# Side-chain replacements in a minibinder for a Snodgrassella DUF1795 protein

The target is a DUF1795 domain-containing protein from Snodgrassella. Its site spans several strands, a helix and nearby loops, and faces the second and third helices of a 69-residue minibinder.

Target sequence: MHYNTNDTQFEIPSTNLQDSTLNILKFKDLGTSLVMSRSQLAEEETLESSLDSQLKRLEDSVKGLKFEQKNKISFGKNKDIEAFELSNQFIKGTEKVYQYQLVCVIPGTRTLFAMNYVKNTEFGKKELAHWQLIKQSFEFK

Starting binder: SEEDSESDRELRREIRRLRRQIRRAKRRGDQALARSLIREFLFQYSVALAQAGESVRREFQDLIIYANQ

All structures are computed, and each change's effect is inferred from the modelled interface rather than measured. Every candidate is built on and compared with the baseline, the best design so far. Replacements are always in the binder.

## Gln44Ile and Arg57Gln

Gln44, in helix 2, touches target Leu58 and Val62 and hydrogen-bonds to Lys92. The binder's Arg57, in helix 3, rests on target Ile24. Consider Gln44Ile with Arg57Gln. Does the pair raise, lower or preserve predicted binding?

Prediction: Raises it, and both are kept. Ile44 lies against target Val62 and Lys92, while Gln57 and now Leu49 touch target Ile24. Isoleucine may suit the valine and the lysine's hydrocarbon stem, though either replacement could be responsible.

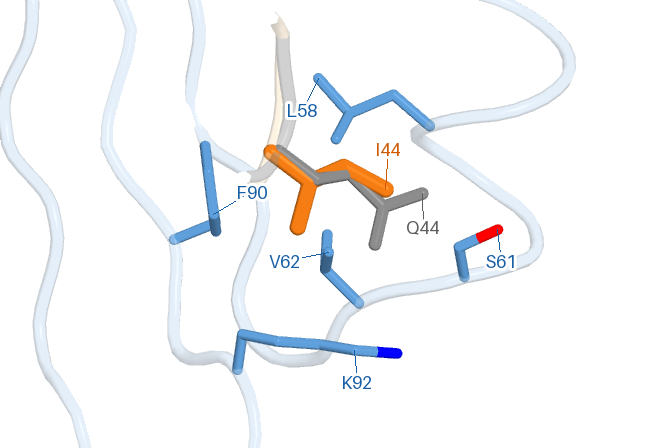
Gln44Ile near target Leu58, Val62 and Lys92, with the old side chain gray, the new one orange and target residues blue. In every panel, a dashed line is a polar contact in that particular model; the text goes by what most predictions agree on, which may be fewer bonds.

## Leu42Ile and Phe60Tyr

Leu42 in helix 2 and Phe60 in helix 3 both contact target Leu22, and Leu42 has a backbone hydrogen bond with target Asn116. Is modelled binding lost with Leu42Ile and Phe60Tyr?

Prediction: Yes, it declines sharply. Tyr60 still meets target Leu22, but Ile42 only grazes the site, and binder Ile64 also loses Leu22. Poorer coverage of that leucine is a plausible cause.

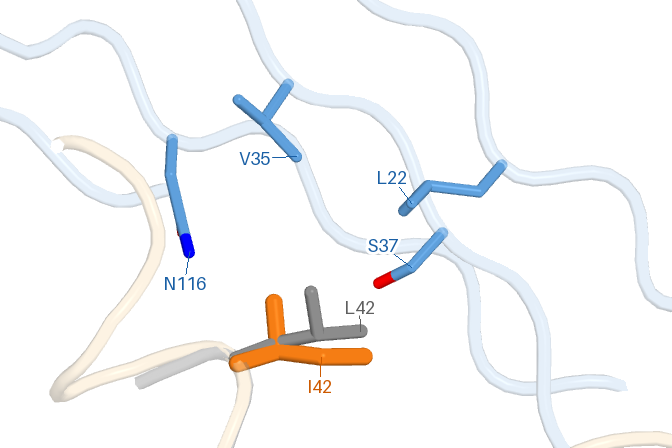
Leu42Ile with target Leu22, Val35, Ser37 and Asn116.

## Leu42Val, Val47Leu and Gln51Asn

Along helix 2, Leu42 touches target Leu22, Val47 meets target Val97, Val118 and Lys119, and Gln51 hydrogen-bonds to target Asn120. Are these replacements expected to make the binder stickier?

Prediction: Yes, stickier, and all three carry forward. Val42 preserves the old contacts, Leu47 extends its packing to target Asn120, and Asn51 merely brushes target Lys26. The longer leucine may fill its patch better, although its contribution is not isolated.

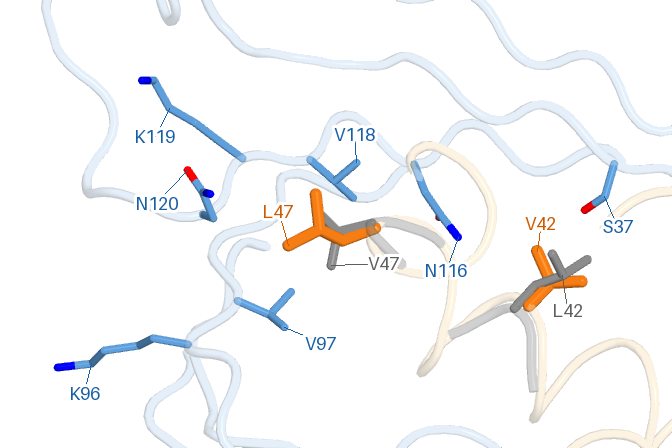
Val47Leu and Leu42Val with target Val97, Asn116, Val118 and Asn120.

## Glu40Arg and Tyr45Arg

In helix 2, Glu40 forms a salt bridge with target Arg57, and Tyr45 leans on target Lys92. Up, down or flat: how do arginines at both positions affect predicted binding?

Prediction: Down. Arg45 gains a salt bridge with target Glu95, but Arg40 puts a positive charge beside target Arg57. The repulsion probably outweighs the gain.

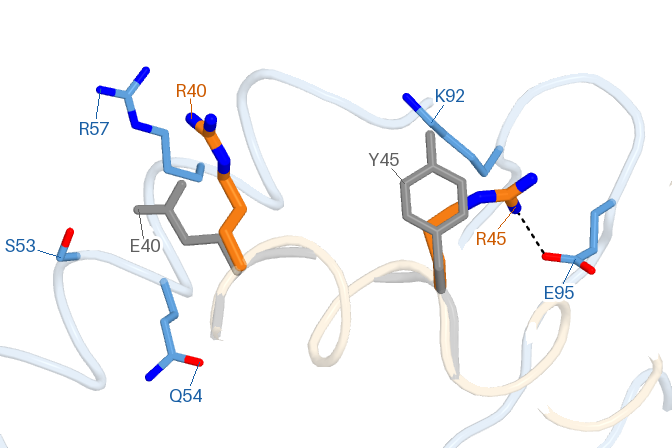
Glu40Arg and Tyr45Arg with target Arg57, Lys92 and Glu95.

## Leu49Val, Phe60Ile and Gln61Val

Phe60 sits against target Leu22. Its neighbour Gln61 skims target Ser20 and Leu22, and Leu49 in helix 2 skims target Ile24. Is this candidate predicted to be the better binder?

Prediction: No, far worse. Val49 settles on target Ile24, but Ile60 hardly reaches target Leu22 and Val61 has no lasting contact. Losing the aromatic ring's reach may be the main cost.

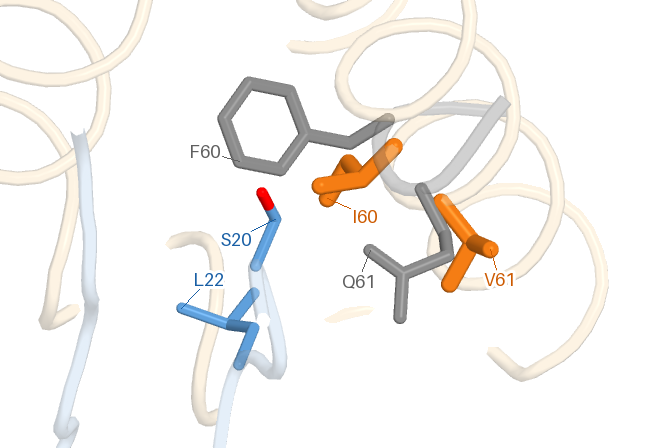
Gln61Val and Phe60Ile with target Ser20 and Leu22.

## Val42His and Ala50Tyr

Val42 contacts target Leu22, while Ala50, two turns along, lightly touches target Ile24, Lys26, Ser33 and Val35. What would you expect Val42His and Ala50Tyr to do to binding strength, if anything?

Prediction: Probably weaken it greatly. The binder can no longer be placed reliably, so its contacts are unknown. Tyrosine may be too bulky where the helix passes close to the strands.

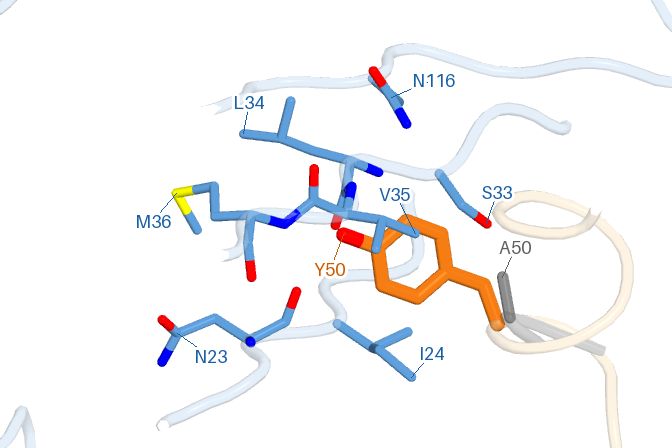
Ala50Tyr laid onto the baseline's pose, with target Ile24, Ser33 and Val35.

## Arg35Gln, Phe43Gln and Leu49Trp

In helix 2, Arg35 touches target Gln40, Leu49 grazes target Ile24, and Phe43 nestles among target Leu51, Gln54, Leu55, Leu58, Leu86 and Gln101. Consider the three replacements together. Do they raise, lower or preserve predicted binding?

Prediction: They lower it greatly. Gln35 hydrogen-bonds to the backbone of target Gln40, and Trp49 covers target Leu22, Ile24 and Val35. Gln43 bonds to target Gln101 but leaves three leucines, and Ser46 loses its bond to target Asn116. The new contacts apparently fail to repay these losses.

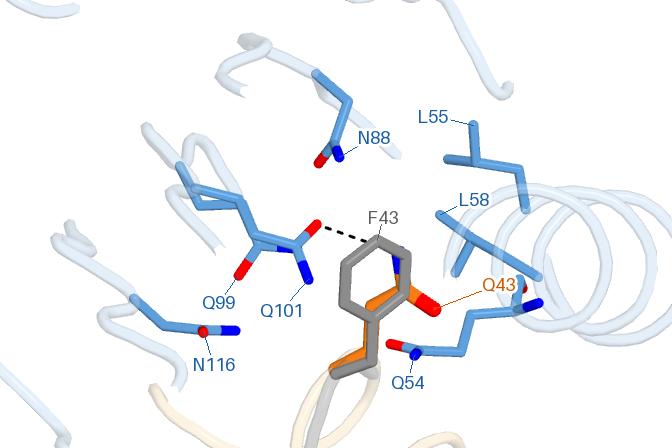
Phe43Gln with target Gln54, Leu55, Leu58 and Gln101.

## Glu10Gly and Arg39Lys

Glu10, in helix 1, has no stable target contact. Arg39, in helix 2, pairs with target Glu45 and hydrogen-bonds to Ser39, Ser50 and the Gln40 backbone. Is modelled binding lost with Glu10Gly and Arg39Lys?

Prediction: Yes, it declines steeply. Lys39 keeps the salt bridge but loses the hydrogen bonds to target Ser39 and Gln40. Charge alone may not substitute for arginine's branched tip, and glycine could also destabilize helix 1.

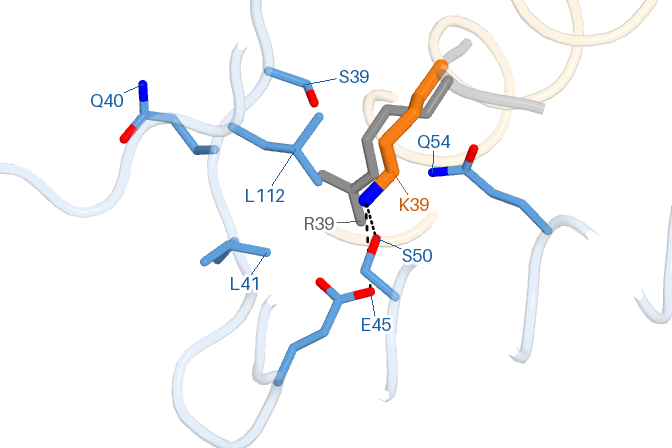
Arg39Lys with target Ser39, Gln40, Glu45 and Ser50.

## Leu47Ala and Asn68Tyr

Leu47 covers target Val97, Val118, Lys119 and Asn120. Asn68, at the end of helix 3, hydrogen-bonds to target Ser20. Are Leu47Ala and Asn68Tyr expected to make the binder stickier?

Prediction: No, much less sticky. Ala47 reaches only the two valines, and Tyr68 lies on target Gln18 and Ser20 without the hydrogen bond. Either loss could matter.

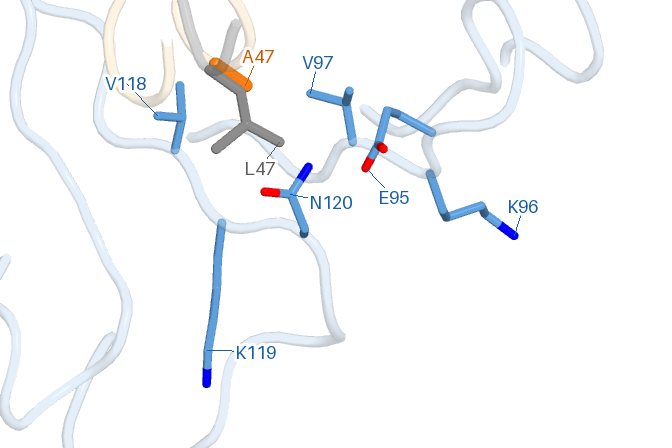
Leu47Ala with target Val97, Val118, Lys119 and Asn120.

## Phe43Asn and Tyr45Asn

Phe43 occupies a target pocket of leucines and glutamines, and Tyr45 rests on target Lys92. Up, down or flat: how do two asparagines affect predicted binding?

Prediction: Up, and both join the baseline. Asn43 hydrogen-bonds to target Gln101 and Asn116, keeping the backbone bond with Gln99. Target Lys92 gains a hydrogen bond from binder Asn45 and a salt bridge from binder Glu14. Well-placed polar contacts seem to compensate for the lost aromatic packing.

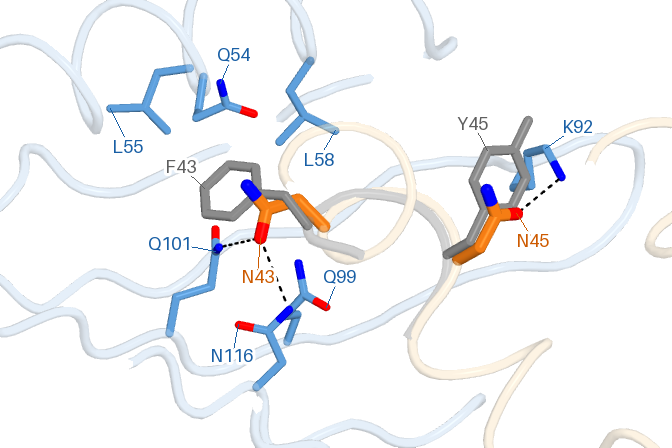
Phe43Asn and Tyr45Asn with target Lys92, Gln99, Gln101 and Asn116.

## Arg39Phe, Ser46Ala and Ile65Ala

Arg39 holds its polar network around target Glu45. Ser46, in helix 2, touches target Val35 and Val118 and hydrogen-bonds to Asn116, while Ile65, in helix 3, brushes target Ser20. Is this candidate predicted to be the better binder?

Prediction: No, worse. Phe39 spreads over target residues including Leu112 and Ala114, Ala46 meets target Val35 and Asn116, and Ala65 has no lasting contact. The packing probably cannot replace arginine's salt bridge and hydrogen bonds.

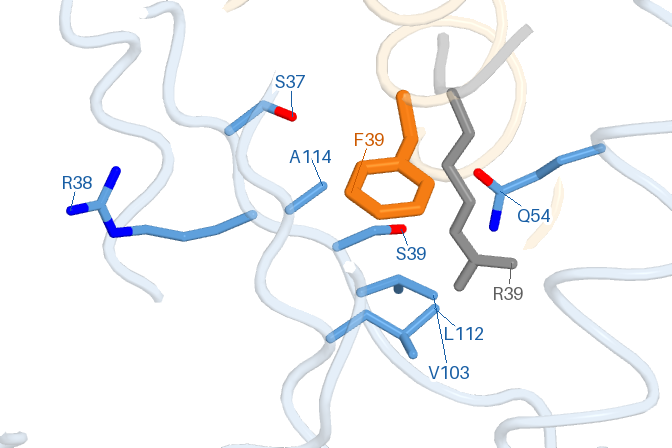
Arg39Phe with target Ser39, Gln54, Leu112 and Ala114.

## Leu33Glu and Ser46Ala

Leu33, in helix 2, makes no consistent target contact, and Ser46 hydrogen-bonds to target Asn116. What would you expect Leu33Glu and Ser46Ala to do to binding strength?

Prediction: Probably strengthen it, and both are kept. Glu33 forms a salt bridge with target Arg57, and Ala46 fits against target Val35, Asn116 and Val118. The added charge pair is a plausible contributor, and the serine hydroxyl appears dispensable, though neither replacement is tried alone.

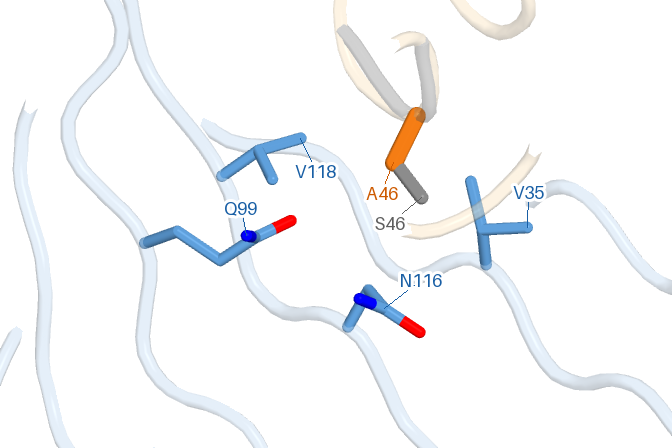
Ser46Ala with target Val35, Asn116 and Val118.

## Glu40Tyr and Gln61Trp

Glu40 pairs with target Arg57 and hydrogen-bonds to Ser61, while Gln61 just reaches target Leu22. Consider Glu40Tyr with Gln61Trp. Do they raise, lower or preserve predicted binding?

Prediction: They lower it substantially. Tyr40 retains the hydrogen bond and packing but not the salt bridge, and Trp61 only skims target Ser20. Lost charge or poorly accommodated bulk may contribute, but the contacts do not explain so large a drop.

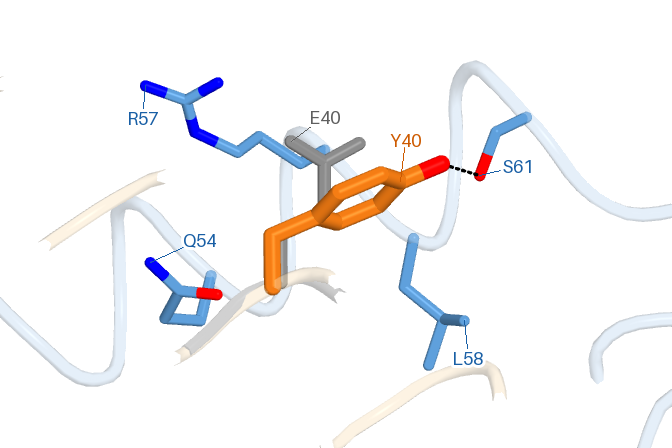
Glu40Tyr with target Gln54, Arg57 and Ser61.

## Asn43Arg and Ala50Gly

Asn43 now hydrogen-bonds to target Gln54, Gln101 and Asn116, and Ala50 sits lightly on the strands near target Ile24. Is modelled binding lost with Asn43Arg and Ala50Gly?

Prediction: Yes, it declines greatly. Arg43 lies against target Gln54 and Leu58, but of those bonds keeps only the one to Gln101. Gly50 still grazes the strands. Arginine is probably too long for this network, and glycine may loosen the helix.

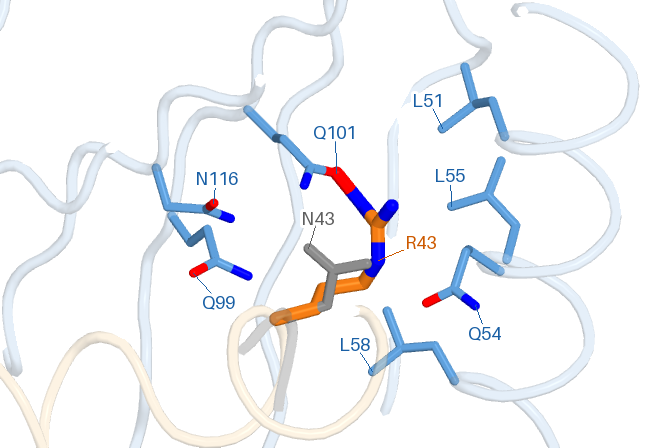
Asn43Arg with target Gln54, Leu58, Gln101 and Asn116.

## Gln21Glu, Arg39Phe and Asn43Gln

Gln21, in helix 1, has no regular target partner. Arg39 pairs with target Glu45, and Asn43 bonds to target Gln54, Gln101 and Asn116. Are these replacements expected to make the binder stickier?

Prediction: No, far less sticky. Glu21 gains a salt bridge with target Arg57, but binder Glu33 loses its own. Phe39 offers only packing, and Gln43 bonds to target Ser37 in place of Gln54. Disturbing both polar networks is the likely cost.

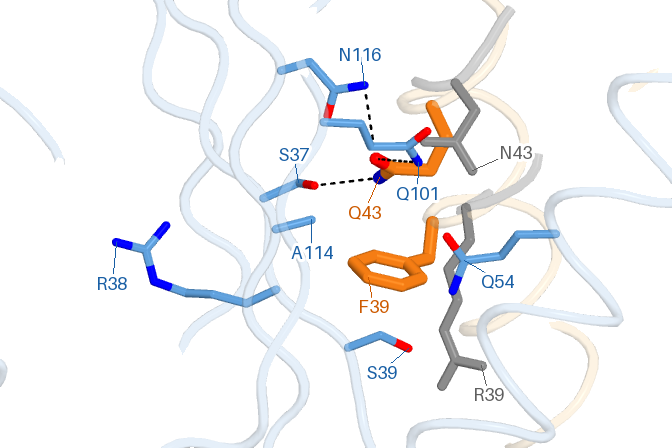
Arg39Phe and Asn43Gln with target Ser37, Gln54, Gln101 and Asn116.

## Arg39Phe and Asn43Gln

Arg39 and Asn43 start with the same target partners, including Glu45 and Gln54, and this time binder Gln21 stays. Up, down or flat: how does the pair affect predicted binding?

Prediction: Far down, so the decline does not require Gln21Glu. Phe39 again lacks polar bonds, Gln43 bonds to target Ser37 and Asn116, and Glu33 again loses target Arg57. The pair may shift how helix 2 sits.

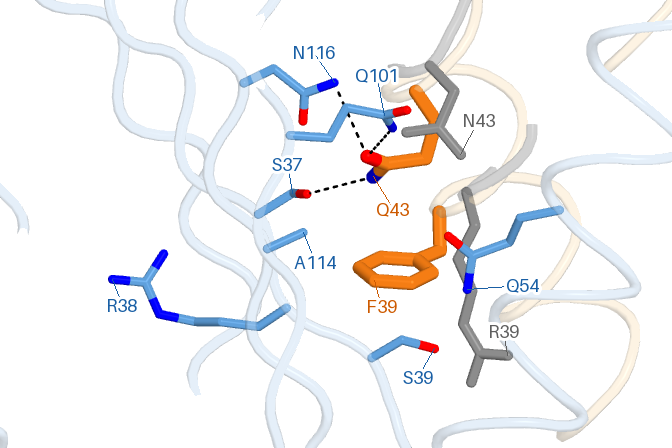
Arg39Phe and Asn43Gln with target Ser37, Ser39, Ala114 and Asn116.

## Glu14Tyr and Ala50Leu

Glu14, in helix 1, forms a salt bridge with target Lys92, and Ala50 lies close to target Ile24, Ser33 and Val35. Is this candidate predicted to be the better binder?

Prediction: No, far worse, with no dependable bound arrangement. As with Ala50Tyr, crowding against the strands is plausible, though removing the charge of Glu14 could also hurt.

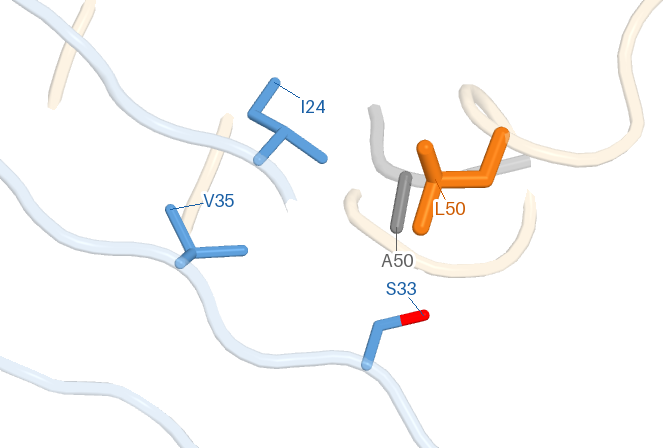
Ala50Leu with target Ile24, Ser33 and Val35.

## Glu40Gln and Ile65Tyr

Glu40 engages target Gln54, Arg57 and Ser61, while Ile65 scarcely meets target Ser20. What would you expect Glu40Gln and Ile65Tyr to do to binding strength, if anything?

Prediction: Probably little or nothing, and the baseline stays. Gln40 hydrogen-bonds to target Arg57 and Ser61, and Tyr65 has no stable contact. A similarly shaped amide seems able to stand in for glutamate, perhaps because binder Glu33 also supplies negative charge.

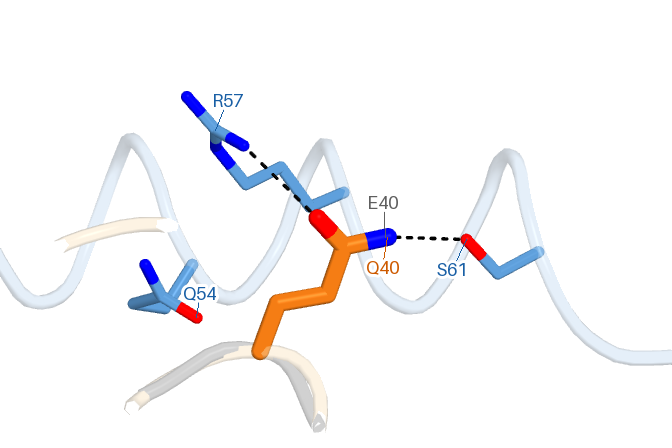
Glu40Gln with target Gln54, Arg57 and Ser61.

## The replacements carried forward

The best design is the candidate that adds Leu33Glu and Ser46Ala. It also carries Leu42Val, Phe43Asn, Gln44Ile, Tyr45Asn, Val47Leu, Gln51Asn and Arg57Gln. It is predicted to bind far better than the start, with a confidently modelled interface.

Final binder: SEEDSESDRELRREIRRLRRQIRRAKRRGDQAEARSLIREFVNINALALANAGESVQREFQDLIIYANQ

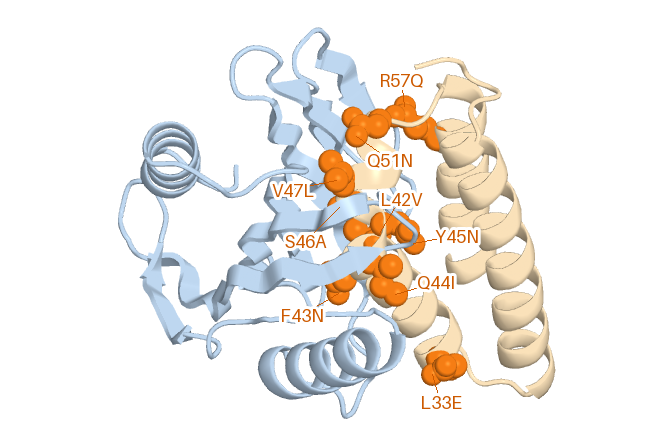
The final complex, with the target pale blue, the binder pale orange and side chains that differ from the start as orange spheres.

## What does this target want from a binder?

Because replacements come in groups, preferences at single positions are inferences. The predictions favor an interface carried by helix 2, with Arg39 bonding to target Ser39, Gln40, Glu45 and Ser50, and a short Asn43 linking target Gln54, Gln101 and Asn116. They also favor acidic or amide partners for the target's positive charges: binder Glu33 and Glu40 (or Gln40) for target Arg57, and binder Glu14 and Asn45 for target Lys92.

The favored nonpolar side chains match the space available: Ile44 on target Val62, Ala46 on target Val35, Leu47 across target Val97 and Val118, and, from helix 3, Phe60 on target Leu22.

The predictions disfavor candidates that replace binder Arg39 or Phe60, put glutamine or arginine at 43, place a positive charge or aromatic ring at 40, shrink Leu47 to alanine, or exchange Ala50 for glycine or a bulky side chain.